# Substitutions in a Helical Minibinder for a Bacterial DNA-Binding Protein

The starting design was a 75-residue minibinder with two helices, modelled against a bacterial DNA-binding protein.

Target sequence: MIGLSNKKQIEELKFQNTRLQIKNSKLEEEIQILKTENQRQKDLLSEWEKSYKKSIRDVAKLKNELKKYNPNLKPRSKQISKSDIKRIKELFEMNEYTYREISQITKWSICTISKVINGFYD

Starting binder: MSILEKLKEKNKKLQKEKEKLKKQLAIFKQMDEIFQKYLDASKKIANAGGNKDALEEALKEAFSYRRQWLRLMEQ

Here is the predicted structure of the unmutated complex.
Amino acid sequence: MIGLSNKKQIEELKFQNTRLQIKNSKLEEEIQILKTENQRQKDLLSEWEKSYKKSIRDVAKLKNELKKYNPNLKPRSKQISKSDIKRIKELFEMNEYTYREISQITKWSICTISKVINGFYD
Amino acid sequence: MSILEKLKEKNKKLQKEKEKLKKQLAIFKQMDEIFQKYLDASKKIANAGGNKDALEEALKEAFSYRRQWLRLMEQ
Repeated sequence: MIGLSNKKQIEELKFQNTRLQIKNSKLEEEIQILKTENQRQKDLLSEWEKSYKKSIRDVAKLKNELKKYNPNLKPRSKQISKSDIKRIKELFEMNEYTYREISQITKWSICTISKVINGFYD
Repeated sequence: MSILEKLKEKNKKLQKEKEKLKKQLAIFKQMDEIFQKYLDASKKIANAGGNKDALEEALKEAFSYRRQWLRLMEQ
């Protein structure tokens, strides 16, 4: 026969177990909500990344179309300047462009871009 | 291991998982803020007209935000 003190100990343990079960169930609910929100944000950011890449390509196309109407946007000199060298290095250090893309932006040949990046003009 | 000890251990694991998910969500919210700044820079690109210097400045700004964005994605 369980004494009164032991009976109180058993009831206290039952209360503690029930309270923790409720707390854990609430945490599981919050975790599921957070997982759902994290996935929604991840999907949205993936869609924005795709739109972002397309926007960069569209801007490059627009810049090239502007050169059709304003020839002052064309490279003027065969001789590379210090400011041209600085500009090419800055574009390369952004780590967003290939040599071909830097060539298209700056209107210097890919060979010239490679020479600048490899320090040929330093 | 008692039932109470198992429940306390589960509670601790669930709290750690919740904090990890909250940190992930905070990173995604930072990326969203950076993306909004990129959109603002993109408007400057569209509004630069034939001004070469304005266009280059807007492009540098936009790609700076893209680099920040990519670094956050790799965390």

The binder's first helix lay along a long target helix. Binder L7, L14 and L21 met a stripe including target L20, L27, I31 and L34, flanked by salt bridges. Farther along, binder F28, F35 and Y38 covered target L45, W48 and Y52, while the second helix contributed F63 and R66.

All structures and binding effects here are model predictions, and experiments might show otherwise. Each variant was built from and compared with the best design so far, called the reference. Substitutions always name binder residues.

## 1. F28→Y

F28, in the first helix, rested against target Q41, K42 and L45. Predicted recognition of the target by the variant equalled that of the reference. Tyrosine kept these contacts and reached target N38, suggesting that either ring suited the site. F28 was retained.

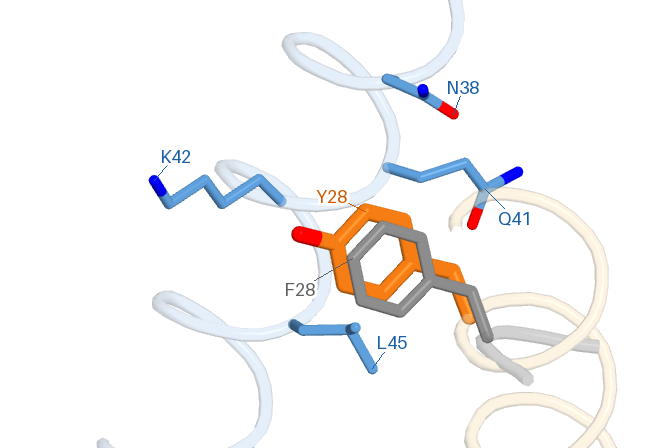
F28→Y beside target N38, Q41, K42 and L45, with the old side chain gray, the new one orange and target residues blue. Dashes in these pictures mark polar contacts in a single prediction; the text follows the consensus of the predictions, so the two can differ.

## 2. K29→Q

The neighbouring K29 had no stable target contact. The variant's modelled bond with the target was as strong as in the reference. Glutamine also found no partner, which probably explains the tie, and it was not adopted.

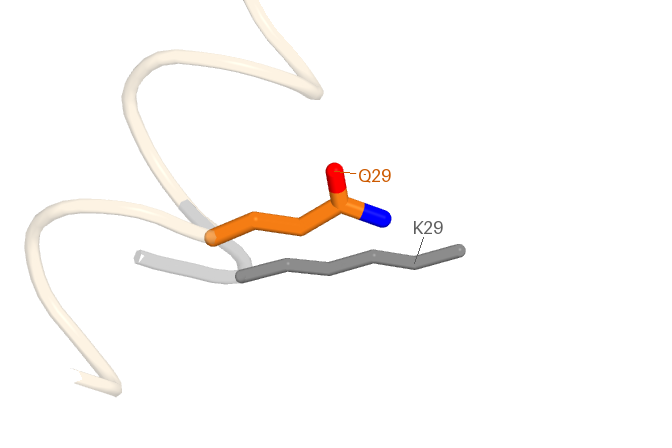
K29→Q, with no target residue near enough to draw.

## 3. L14→T/K18→M

In the first helix, L14 lay among target N24, L27, E28 and I31, and K18 paired with target E30. Predicted binding strength seemed far lower than for the reference. The variant could not be placed reliably and was dropped. Threonine offers less hydrophobic surface and methionine cannot form a salt bridge, so either loss could have mattered.

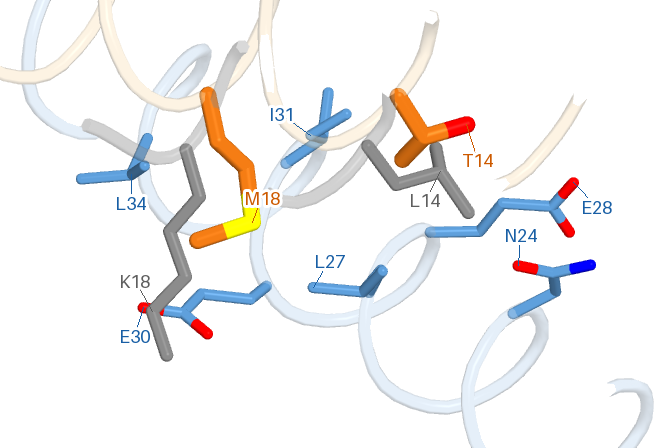
L14→T/K18→M with target N24, L27, E28, E30, I31 and L34.

## 4. E56→D/Y65→M

Neither E56 nor Y65, both in the second helix, touched the target consistently. Computed recognition matched that of the reference, which stayed unchanged. The replacements formed no lasting contacts either, so these positions apparently contributed little in this design.

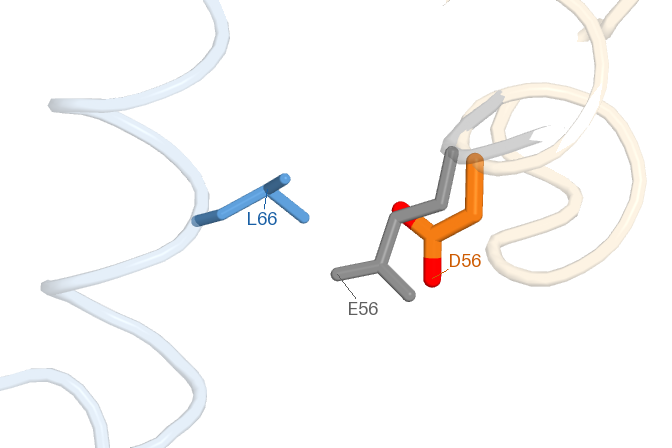
E56→D near target L66, with the old binder laid onto the new pose.

## 5. L59→A

L59, in the second helix, only grazed target M94. The variant was predicted to hold the target as firmly as the reference did. Alanine lost that contact, probably too marginal to matter, while binder R66 gained a hydrogen bond to target Y52. Leucine stayed.

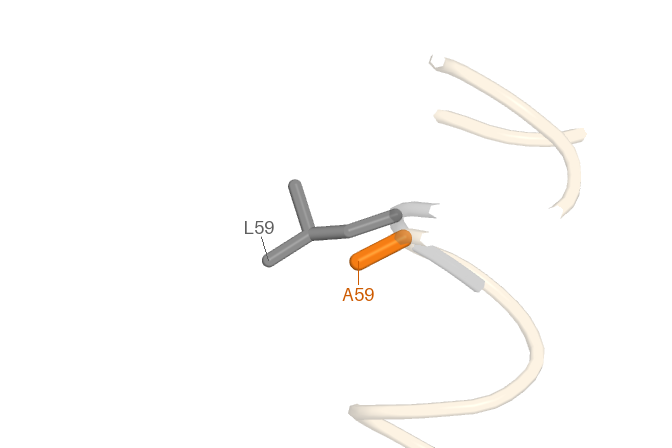
L59→A, with the old binder laid onto the new pose and no target residue within drawing range.

## 6. L4→D/R66→I

L4, early in the first helix, touched target Q16, while R66 lay against target Y52 and formed a salt bridge with target E96. Computed binding strength seemed lower than for the reference. No dependable arrangement emerged, and the pair was discarded. Losing the salt bridge was a plausible cause, though this variant could not separate the substitutions.

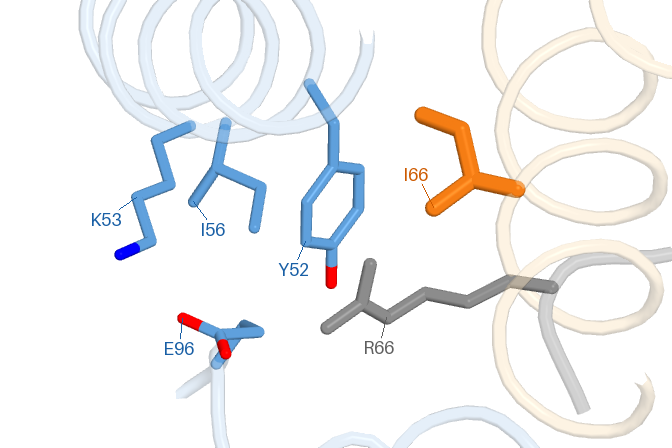
R66→I with target Y52, K53, I56 and E96.

## 7. K60→D/W69→Y

In the second helix, K60 brushed target M94 and W69 brushed target L45. Predicted recognition of the target improved, and the variant became the reference. The binder shifted, with Y69 hydrogen bonding to target E49 and R66 to target Y52, while D60 had no steady partner. A tyrosine hydroxyl suits a carboxylate and may explain the gain, but neither substitution was tested alone.

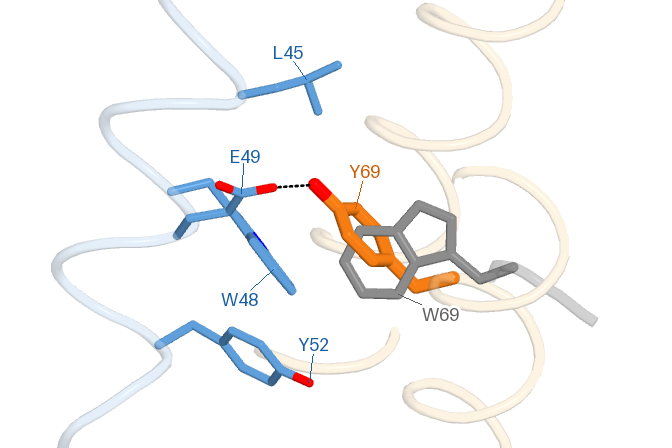
W69→Y with target L45, W48, E49 and Y52.

## 8. L14→K/F28→Y

L14 sat among target N24, L27, E28 and I31, and F28 now met target N38, Q41, K42 and L45. The variant's modelled bond with the target was weaker than in the reference, so it was set aside. K14 hydrogen bonded to target N24 and paired with target E28, but binder K10 lost its own bridge to that glutamate. Because Y28 kept its contacts and had earlier been neutral, the likelier cost was placing a charge in the hydrophobic stripe.

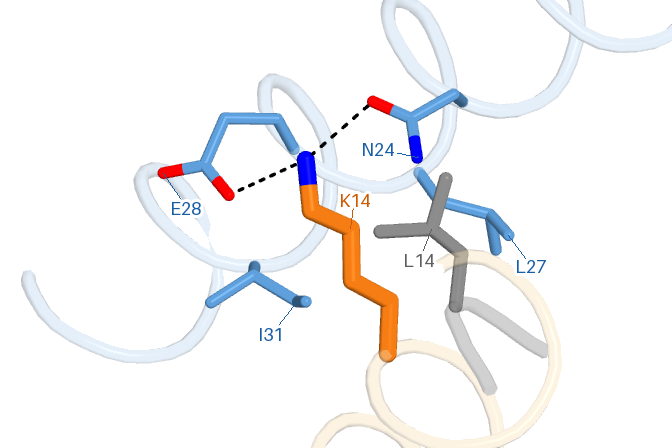
L14→K with target N24, L27, E28 and I31.

## 9. Q15→R/Y38→I

In the first helix, Q15 touched target L27, while Y38 leaned on target Y52 and hydrogen bonded to target S55. Predicted binding strength fell below that of the reference, which was kept. In a shifted pose, R15 scarcely reached target L27. I38 met target W48 and Y52 but lacked the hydroxyl for S55, and binder R66 lost its hydrogen bond to target Y52. These losses may together have outweighed the new packing.

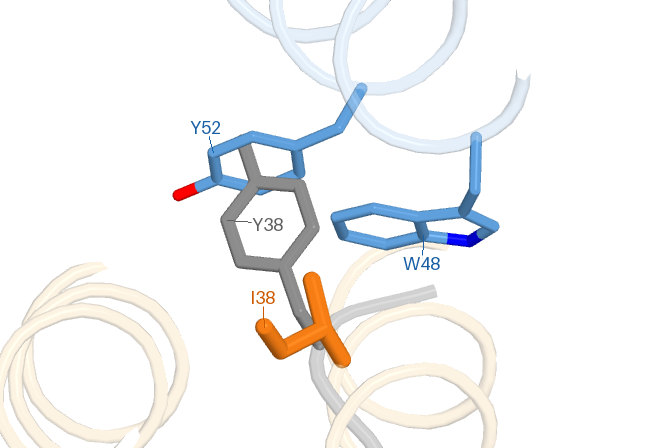
Y38→I with target W48 and Y52, the old binder laid onto the new pose.

## 10. F35→W

F35, in the first helix, lay against target W48. Computed recognition was far poorer than in the reference, and the substitution was rejected. With no trustworthy pose to inspect, one can only infer that the larger ring fitted badly beside the target's tryptophan.

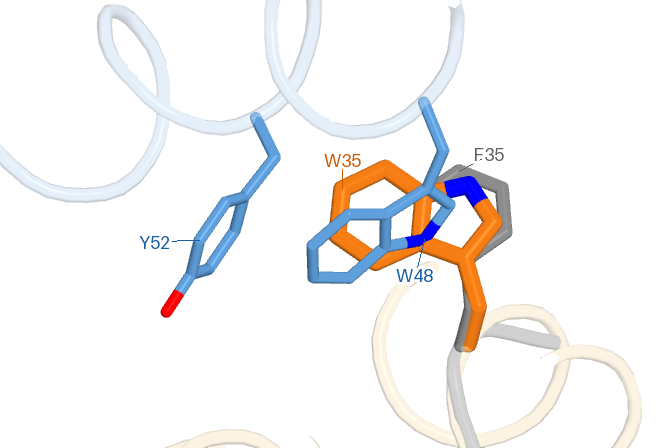
F35→W with target W48 and Y52, the variant laid onto the earlier design's pose.

## 11. Q24→L/L25→W/F28→Q

Midway along the first helix, Q24 hydrogen bonded to target N38, L25 touched target E37 and N38, and F28 spanned target N38, Q41, K42 and L45. The variant's predicted hold on the target was weaker than the reference's. L24 lost the hydrogen bond, W25 made only glancing contact, and Q28 no longer reached target K42 or L45. Any of the three could have contributed, and none was kept.

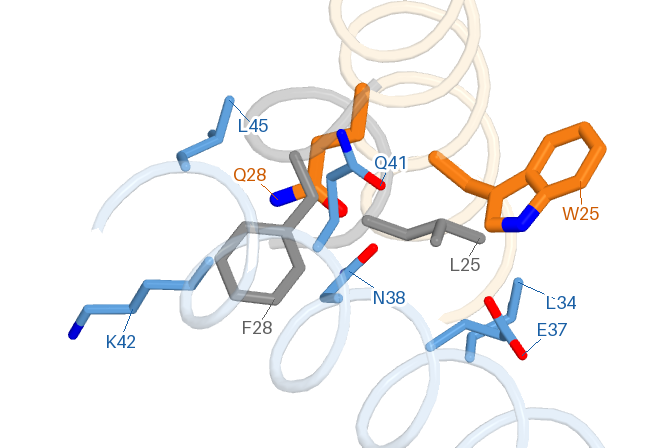
L25→W/F28→Q with target L34, E37, N38, Q41, K42 and L45.

## 12. L39→D

L39, late in the first helix, had no regular target partner. Modelled binding strength seemed higher than for the reference, and D39 was carried forward. Aspartate settled against target W48, binder D32 gained a hydrogen bond to that tryptophan, and binder F35 reached target L45 and Y52. Although binder F28 lost target K42, a closer fit around the tryptophan probably accounted for the gain.

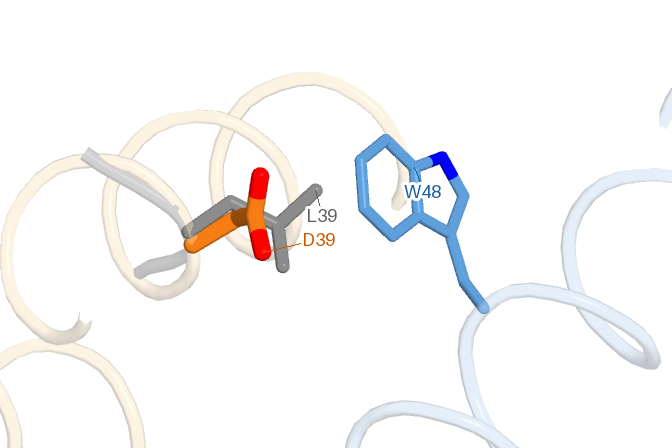
L39→D with target W48, the old binder laid onto the new pose.

## 13. I34→V

I34, also in the first helix, made no sustained contact with the target. Predicted recognition was poorer than in the reference, so isoleucine stayed. Valine had no partner either, and the contacts did not explain the result. The smaller side chain may have loosened the binder's own packing.

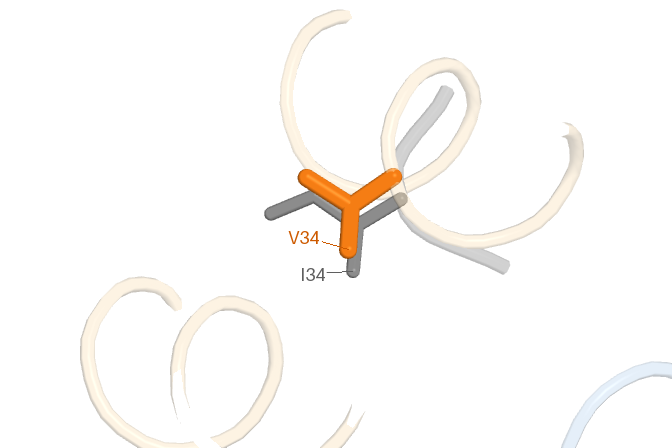
I34→V, with the old binder laid onto the new pose and no target residue close enough to show.

## 14. N11→E/F35→K/M73→K

In the first helix, N11 touched target L20 and hydrogen bonded to target N24, while F35 met target L45, W48 and Y52. M73, in the second, had no steady contact. The variant's computed bond with the target was stronger, making it the new reference. E11 formed a salt bridge with target K23, and K73 formed one with target E49. K35 kept only target W48, and binder D32 and R66 lost their hydrogen bonds to the target. The new charge pairs plausibly outweighed these losses, though no single substitution could be credited.

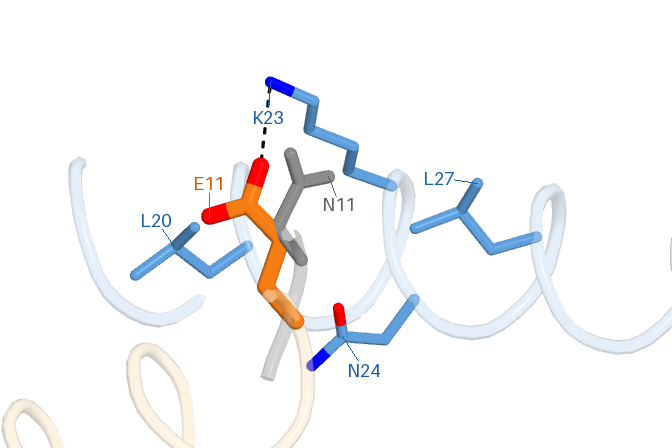
N11→E with target L20, K23, N24 and L27.

## 15. L4→D/F28→Y

L4 still touched target Q16, and F28 covered target N38, Q41, K42 and L45. Predicted binding strength seemed level with the reference, which was retained. D4 skimmed target Q16, N17 and L20, and Y28 preserved the ring's contacts. This tolerance pointed to R66→I as the cost in variant 6, although the background had since changed.

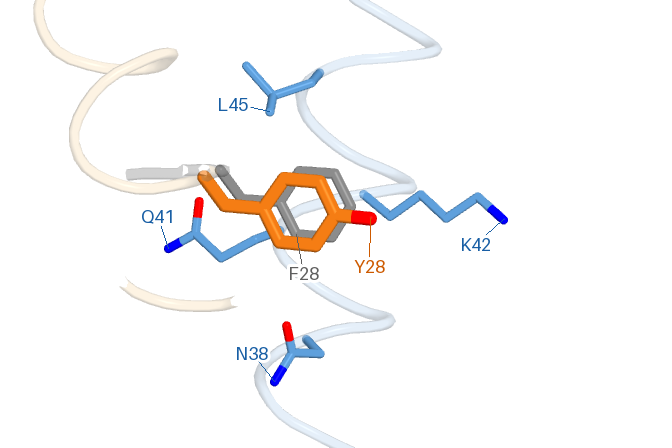
F28→Y with target N38, Q41, K42 and L45.

## 16. L7→N/K22→E

In the first helix, L7 nestled against target N17, L20 and Q21, and K22 touched target L34. Modelled recognition equalled that of the reference, and neither substitution was adopted. N7 gave up target Q21 but kept L20 and hydrogen bonded to N17, apparently an even trade. E22 still touched target L34, suggesting that this contact did not depend on charge.

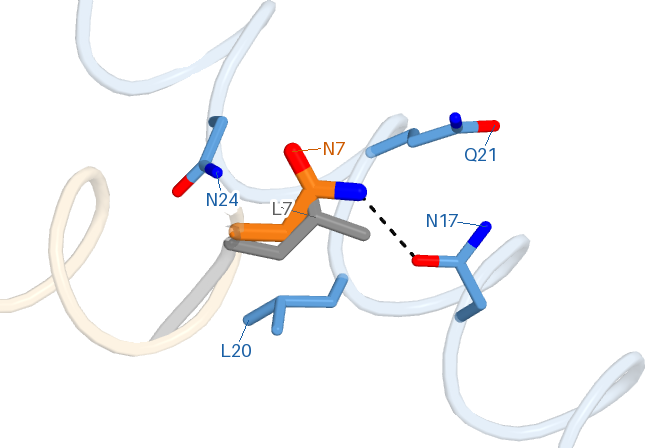
L7→N with target N17, L20, Q21 and N24.

## 17. L7→N/Q15→E

L7 again started against target N17, L20 and Q21, with Q15 against target L27. The variant's expected bond with the target was as strong as in the reference, which remained in place. N7 repeated its hydrogen bond to target N17, and E15 kept its packing while adding a salt bridge to target K23. That bridge perhaps added little because binder E11 already paired with the same lysine.

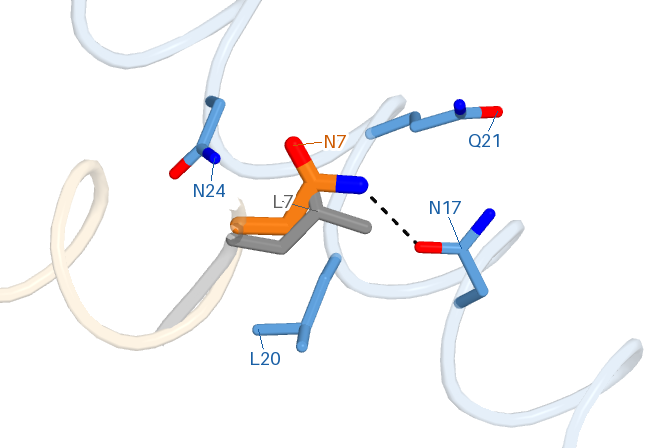
L7→N beside target N17, L20, Q21 and N24.

## The resulting design

The best design was variant 14, carrying N11→E/F35→K/L39→D/K60→D/W69→Y/M73→K. It was predicted to bind far better than the starting design, with a confidently modelled interface.

Final binder: MSILEKLKEKEKKLQKEKEKLKKQLAIFKQMDEIKQKYDDASKKIANAGGNKDALEEALDEAFSYRRQYLRLKEQ

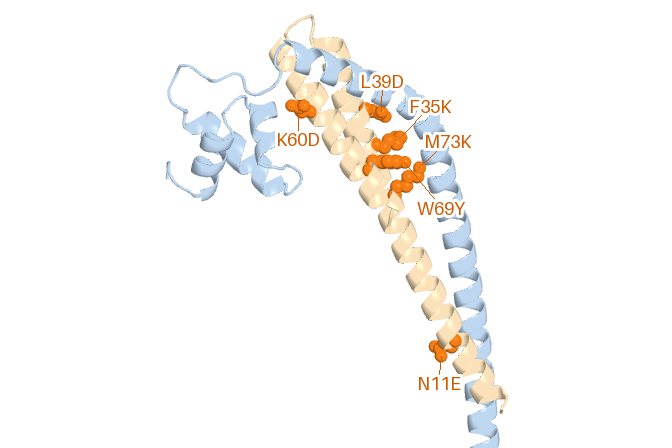
The whole final complex, with the target pale blue, the binder pale orange and side chains that differ from the start as orange spheres.

## What the target favored

The predictions favored a hydrophobic stripe along the binder's first helix, with L14 and L21 against target L27, I31 and L34, and phenylalanine or tyrosine at position 28. Charges bordered this stripe, as binder K10, E11, E17 and K18 paired with target E28, K23, K35 and E30, respectively.

Farther along, the favored design placed D39 against target W48 and offered the Y38 hydroxyl to target S55. Its second helix presented a hydrogen-bond donor, Y69, and a positive charge, K73, to target E49. Binder L59 and F63 covered a hydrophobic patch including target I56, V59 and L62, while binder D60 and R67 paired with target K63 and E96.

Binder positions 4, 7, 22 and 29 tolerated polar replacements. The predictions argued against tryptophan at 35 and valine at 34 and, less certainly because substitutions were combined, against polar residues at 14, tryptophan at 25, and loss of R66 or the rings at 28 and 38.